Mutating a nanobody against an AMP-binding enzyme C-terminal domain-containing protein

The starting design is a 112-residue nanobody that sits against helices, strands and loops of an AMP-binding enzyme C-terminal domain-containing protein, using its CDR loops and part of its framework. The structures and binding effects described here may be plausible, but all are computed and none is measured.

Target sequence: MSGRLLEGADAITPSRCRDQVVLLEGGYAKVVGRLKEMIIRGGENIFPKEIEDMLQTHPDILEAQVFGVDDARLGEELCCCLRLTDGSTLTPEGIRAYSKGKIAHYKIPRHIHFVTEFPKTASGKIQKYKLKEQMNKKLEETKK

Starting nanobody: EVQLVESGGGLVQAGGSLRLSCVASGITDSLEAMAWYRQPPGNERDWVATIVLDRIKAADSVKGRFTVSRDNAKNTLYLQMNSLEPEDTATYYCWDFDRKIWGQGTLVTVSS

Modelled complex:
């Protein structure tokens, strides 16, 4: 049974904030992501959650945050920030190697950064927009 | 049930302008994630521009010349094409990402 996209689980949520879901074999509904978080990478529309879930299957990756950063050619490019276990020797090349065959090639993050902690609200929610701002600034500073 | 119909194509001189429309019918909610693609004669379909909520991204080849907009009250997506070049000759399609449907296309021919 192939999956298909359904509207989000919260009917009172405005369409801009609705979770997108896919029906799976066995009657499951899987949350595939929020439309607000969708990454527009050229002709590809990519939900960060798919990539985050794949990355978090790696035993060294404690948390993964995937988002789009500004890109002159594609509009956006994939960036991930990863919090790793203490003592991990995982490299960006190791992340790319791990990702091959587990996710479509165009969904493998171009920019890979390691962090010790993520910015969080008082309630403990990760502030992905702050990561995006930081990474856009960092990447702009390294041009030319 | 849900259909996308493009219109506004035609023959135009290089340097001219056209505005394409994509009207969605059978819709009970808004158009949130939409795109324009084009297929030049004898070639594959190429990405032109995408609008998701308030965010717009466009291919380098059309950046600064083409503008995407959306009118949710009319369930219509627009592509304003300025400074047209012969290389812009193609059949233009709208794409609805959420519903995974294509329009039938509208032909744009740019003469030199």

Numbering runs sequentially along each chain, without an antibody scheme. In the binder's CDR2, V52 lies against the target's hydrophobic L35, M38 and I40, while R55 and K57 reach target I40 and E76. Binder E32 in CDR1 meets target L35, and F97 in CDR3 covers target M38, N45 and F47. From the framework, W47 rests on target G42 and G43, and Y37 hydrogen-bonds to the backbone of G43. Every mutation below is in the binder.

1. In CDR3, D98 only grazes target Q20 and L35. What does D to L at position 98 do to the starting design? Result: The mutation is predicted to be very helpful, and this variant becomes the running best. The pose shifts, and leucine settles against target P14, V21, L35 and F47. Binder R55 is no longer near the like-charged target K132, and binder K63 loses a backbone hydrogen bond to target A72. The likely gain comes from giving a hydrophobic surface a matching side chain in place of a charge that is costly to bury.

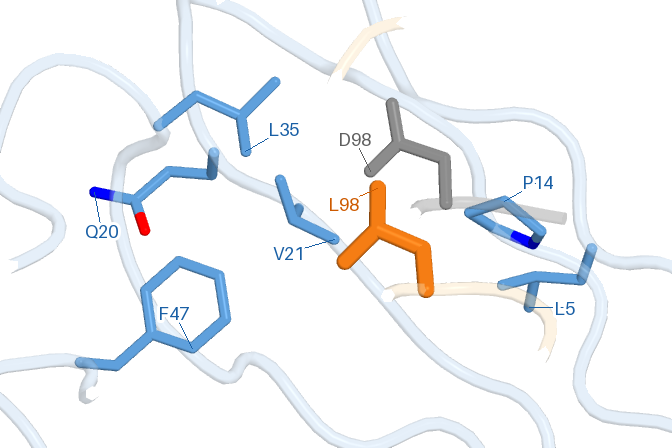
D to L at position 98, with the old side chain gray, the new one orange, and target residues including P14, V21, L35 and F47 blue. Each close-up shows one of several predicted models, with close polar atoms joined by dashes; only those that persist from model to model count as bonds in the text.

2. With L98 in place, K57 in CDR2 lies along target I40 and E76. How does K to F at position 57 fare? Result: It is predicted to be very harmful. The nanobody cannot be placed reliably, so there are no new contacts to read. Lysine may suit this spot because it offers a flexible hydrocarbon stem to the isoleucine and a positive charge near the glutamate, a combination phenylalanine lacks.

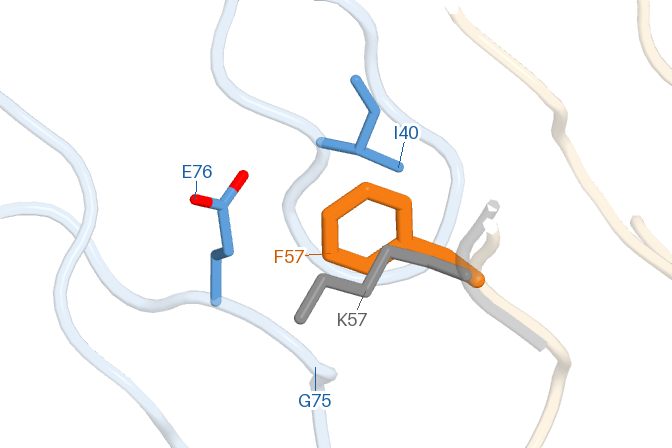
K to F at position 57, beside target I40, G75 and E76.

3. W95 in CDR3 makes no consistent contact with the target. What follows from W to L at position 95? Result: This variant is predicted to be harmful. Leucine also finds no steady partner, although binder K57 gains a hydrogen bond to the backbone of target G75. The contacts do not explain the loss; perhaps tryptophan supports the shape of CDR3.

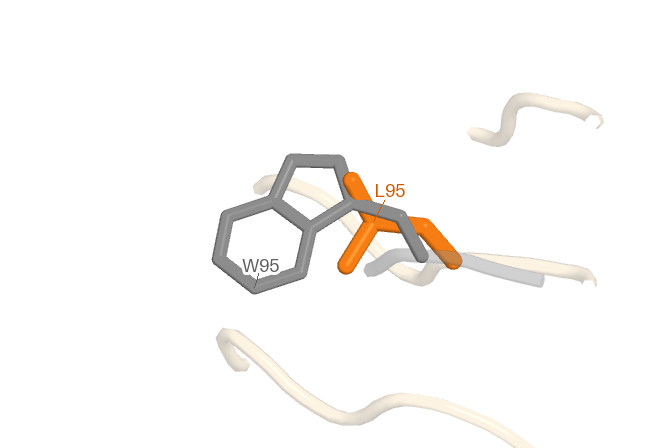
W to L at position 95, with no target residue near enough to draw.

4. Binder F97 touches target M38 and N45, and binder K100 touches target I12. What is the effect of F to Y at position 97 with K to R at position 100? Result: Together they are predicted to be harmful. Tyrosine keeps target N45 but loses M38, and arginine has no stable target contact. Either loss of hydrophobic packing could be responsible, and the variant does not separate them.

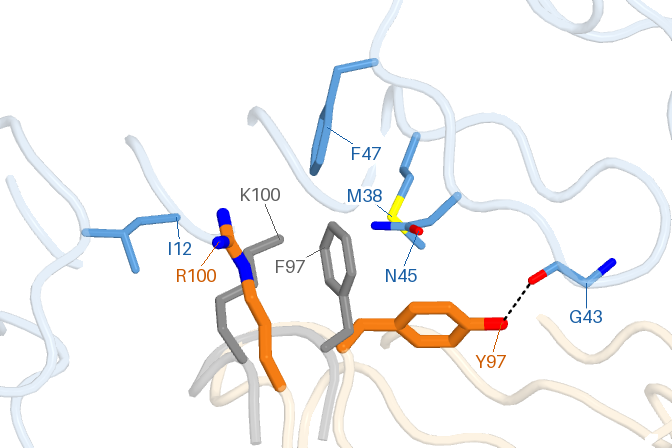
F to Y at position 97 and K to R at position 100, with target I12, M38, N45 and F47.

5. T50 in CDR2 rests against target I40. How does T to I at position 50 compare with the running best? Result: The change is predicted to be strongly harmful. Isoleucine still meets target I40, but the pose moves. Binder R55 and K57 lose their contact with I40, binder W47 leaves target G43, and R55 comes near the positive target K132. Binder F97 picks up target I40 and G43. The somewhat larger side chain probably displaces its neighbours in a spot with little spare room.

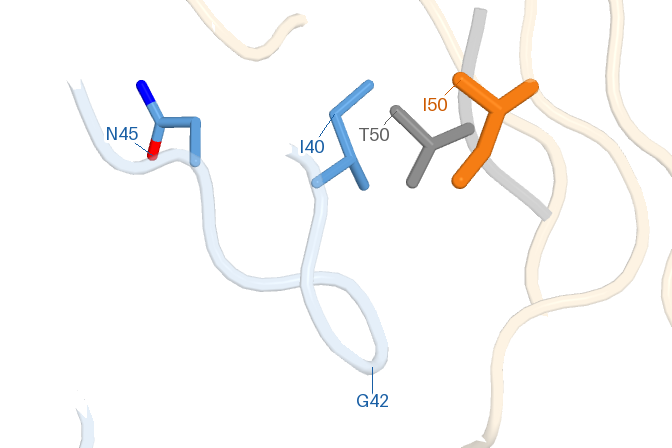
T to I at position 50, near target I40, G42 and N45.

6. R55 in CDR2 hydrogen-bonds to the backbone of target L35 and M38 and leans on I40. What happens with R to S at position 55? Result: No dependable binding arrangement emerges, and the mutation is predicted to be very harmful. Serine is probably too short to reach the backbone groups that arginine holds, and it offers little surface for packing.

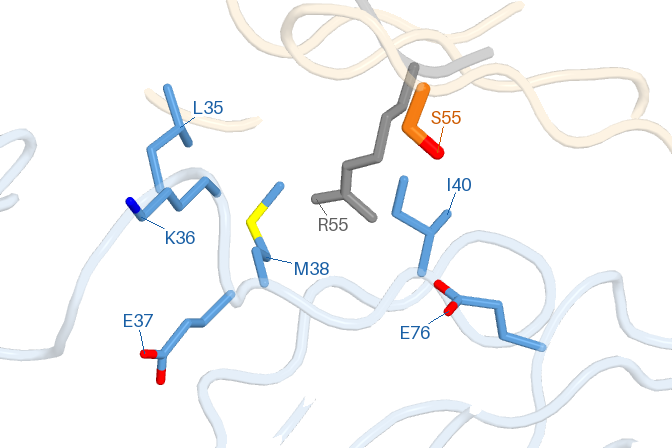
R to S at position 55, with target L35, M38, I40 and E76.

7. A33 in CDR1 makes only glancing contact with target L35 and M38. What does A to F at position 33 bring? Result: It is predicted to be highly harmful, and the nanobody's placement becomes uncertain. Light contact need not mean an empty pocket. The ring may collide with the target or with the binder's own loops.

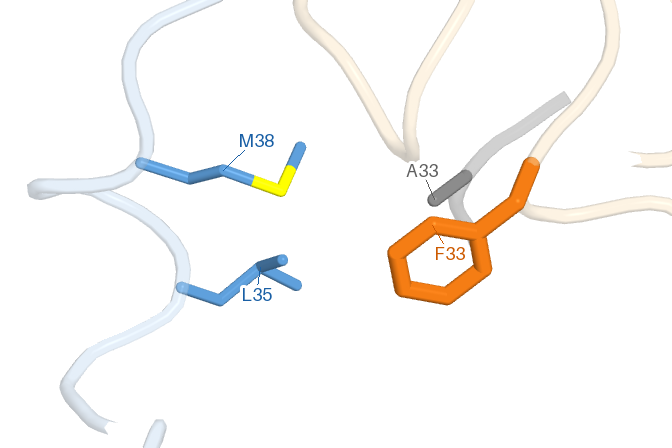
A to F at position 33, next to target L35 and M38.

8. L53 in CDR2 sits against target L35 and K36. How does the design respond to L to Q at position 53? Result: The mutation is predicted to be harmless, leaving the design about level, and the running best keeps leucine. Glutamine still touches target L35 and forms a hydrogen bond to the backbone of K36. That bond plausibly offsets the packing given up.

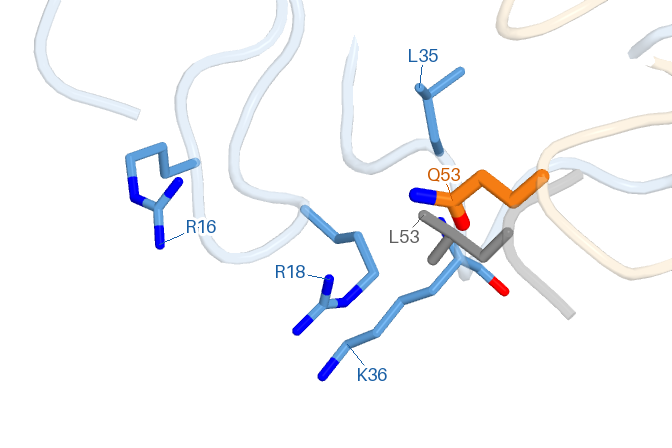
L to Q at position 53, with target R16, R18, L35 and K36.

9. R99 in CDR3 lies against target P14. What comes of R to W at position 99? Result: This substitution is predicted to be very harmful. In a shifted pose, tryptophan meets target R4 and L6. Binder L98 loses target F47, while binder W47 gains a hydrogen bond to the backbone of target G42. The bulky ring may draw CDR3 toward a surface that fits the nanobody less well.

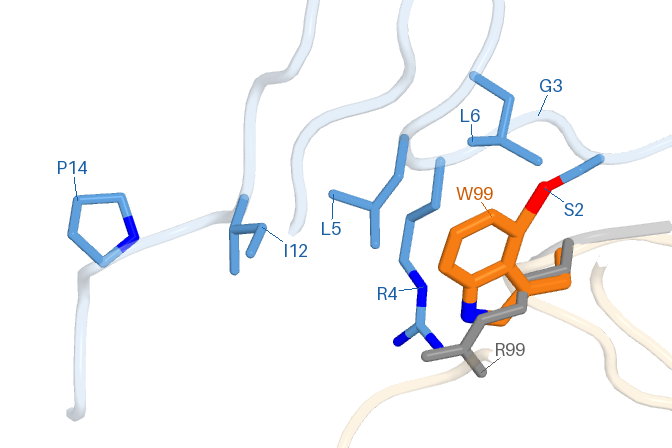
R to W at position 99, among target R4, L6, I12 and P14.

10. Binder T50 contacts target I40, and binder F97 contacts target M38 and N45. What about T to G at position 50 with F to L at position 97? Result: The pair is predicted to be severely harmful, and no trustworthy pose is found. Glycine removes a packing side chain and may loosen the backbone, while leucine offers less surface than the ring. Neither mutation can be blamed alone.

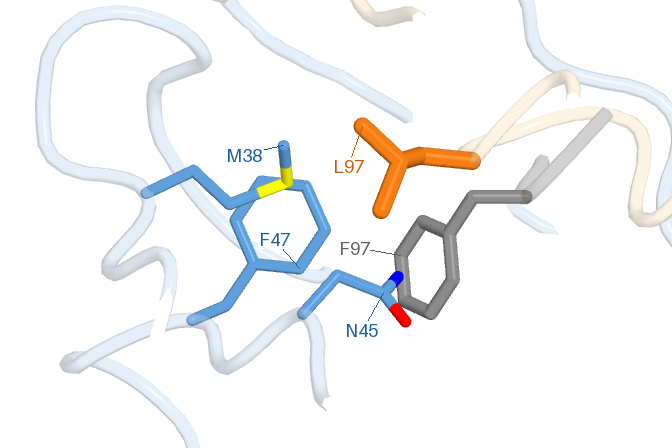
F to L at position 97, with target M38, N45 and F47.

11. Binder E32 forms a salt bridge with target R16 and touches L35, while binder K57 meets target I40 and E76. How do E to M at position 32 and K to V at position 57 fare together? Result: They are predicted to be harmful. Methionine keeps target L35 without the salt bridge, and valine touches target I40, G75 and E76. Binder W47 gains target I40, but binder R55 loses both I40 and its hydrogen bond to target L35, and binder L98 loses target F47. The disturbance of R55 is a plausible cost, though either mutation could cause it.

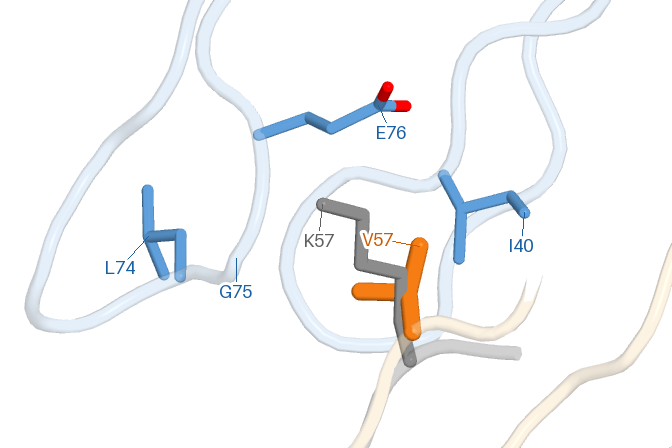
K to V at position 57, beside target I40, L74, G75 and E76.

12. Binder E32 again starts out paired with target R16 and touching L35, with binder F97 against target M38 and N45. What is the effect of E to L at position 32 with F to I at position 97? Result: The combination is predicted to be helpful, and both mutations join L98 in the running best. The pose shifts, with leucine on target L35 and isoleucine on target M38 and N45. Binder A33 now presses against L35, while the salt bridge to R16 and the contact of binder L98 with target F47 are lost. A closer hydrophobic fit around L35 and M38 may outweigh those losses, but the credit belongs to the pair.

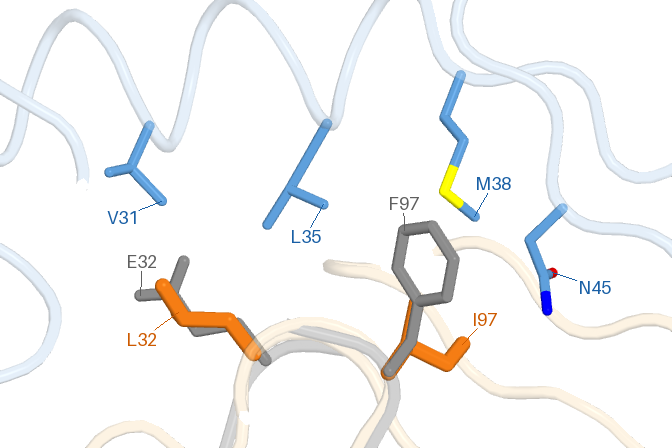
E to L at position 32 and F to I at position 97, with the old binder laid onto the new pose beside target V31, L35, M38 and N45.

13. In the new running best, R55 bonds to the backbone of target L35 and M38, touches I40 and forms a salt bridge with E76. Binder R99 rests on target V21. What follows from R to M at position 55 with R to F at position 99? Result: This variant is predicted to be very harmful and has no reliable placement. Methionine cannot reproduce arginine's polar bonds, which would fit the serine result, but an aromatic ring at position 99 also fares badly in variant 9. Both mutations may contribute.

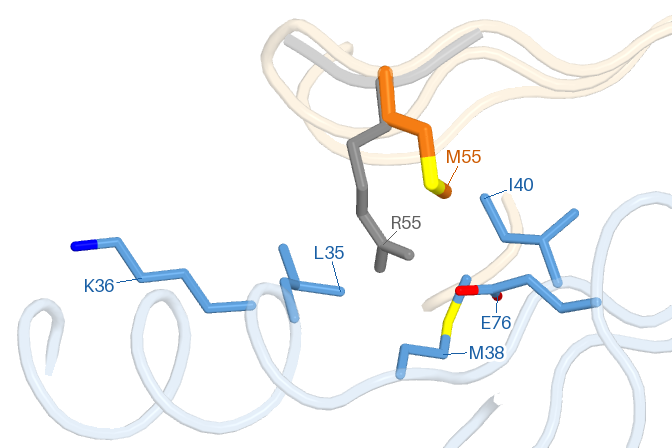
R to M at position 55, with the variant laid onto the earlier design's pose near target L35, M38, I40 and E76.

14. Binder L32 touches target L35, and binder R55 engages the target backbone, I40 and E76. What happens with L to R at position 32 and R to A at position 55? Result: These mutations are predicted to be strongly harmful, leaving the pose unresolved. Losing the bonds of R55 is a likely cause. The new arginine may add to the damage by bringing a charge to target L35, near the positive R16.

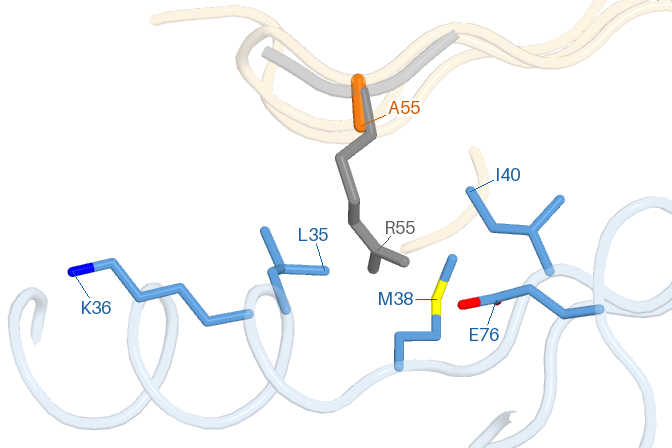
R to A at position 55, with the variant laid onto the earlier design's pose near target L35, K36, M38, I40 and E76.

15. S30 in CDR1 just brushes target Y28, and binder I97 lies on target M38 and N45. How does S to Y at position 30 with I to R at position 97 turn out? Result: The pair is predicted to be very harmful. The pose shifts, tyrosine meets target Y28, and binder K63 regains its hydrogen bond to target A72. Arginine keeps target N45 but loses M38. As in variant 4, a more polar residue at position 97 may suit M38 poorly, though neither variant isolates that change.

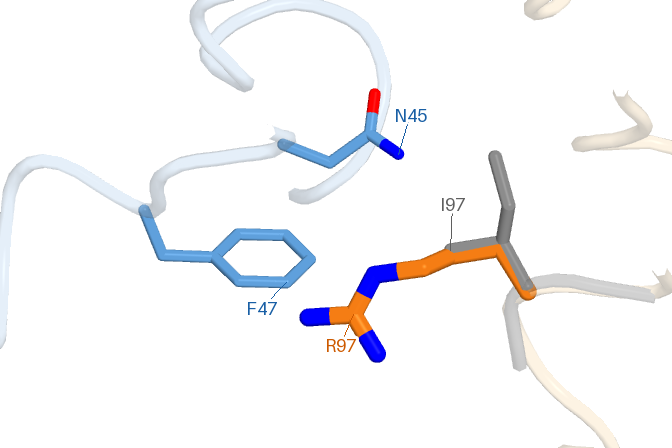
I to R at position 97, with the old binder laid onto the new pose beside target N45 and F47.

The best design overall is variant 12, which carries E to L at position 32, F to I at position 97 and D to L at position 98. It is predicted to be far better than the start, and its interface is modelled with moderate confidence.

Final nanobody: EVQLVESGGGLVQAGGSLRLSCVASGITDSLLAMAWYRQPPGNERDWVATIVLDRIKAADSVKGRFTVSRDNAKNTLYLQMNSLEPEDTATYYCWDILRKIWGQGTLVTVSS

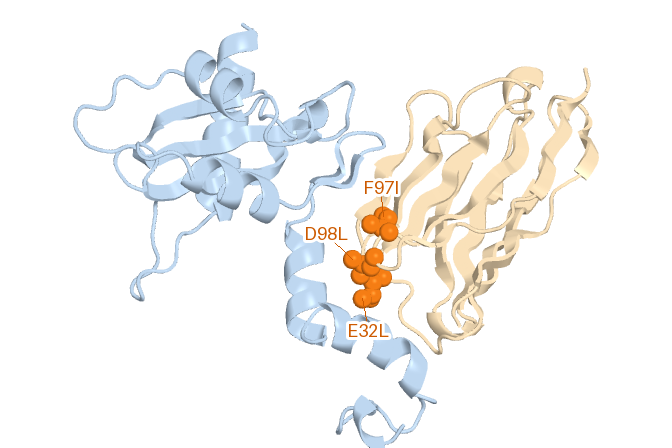
The whole final complex, with the target pale blue, the binder pale orange and the side chains that differ from the start as orange spheres.

Against this target, the predictions favor aliphatic side chains over its V21, L35 and M38. Leucine at binder position 98 has the clearest support, and L32 and I97 are favored as a pair. Beside that hydrophobic contact, they favor keeping the binder's R55 to bond with the target backbone, K57 to span target I40 and E76, and the compact T50 against I40. Binder Y37, W47 and V52 also line the interface but are untested, while position 53 accepts either leucine or glutamine.

The predictions argue against the aromatic replacements tried at binder positions 33, 57 and 99, against isoleucine at 50, and against trading W95 for leucine, even though it has no steady target contact. Less certainly, they disfavor polar side chains at position 97 that give up contact with target M38.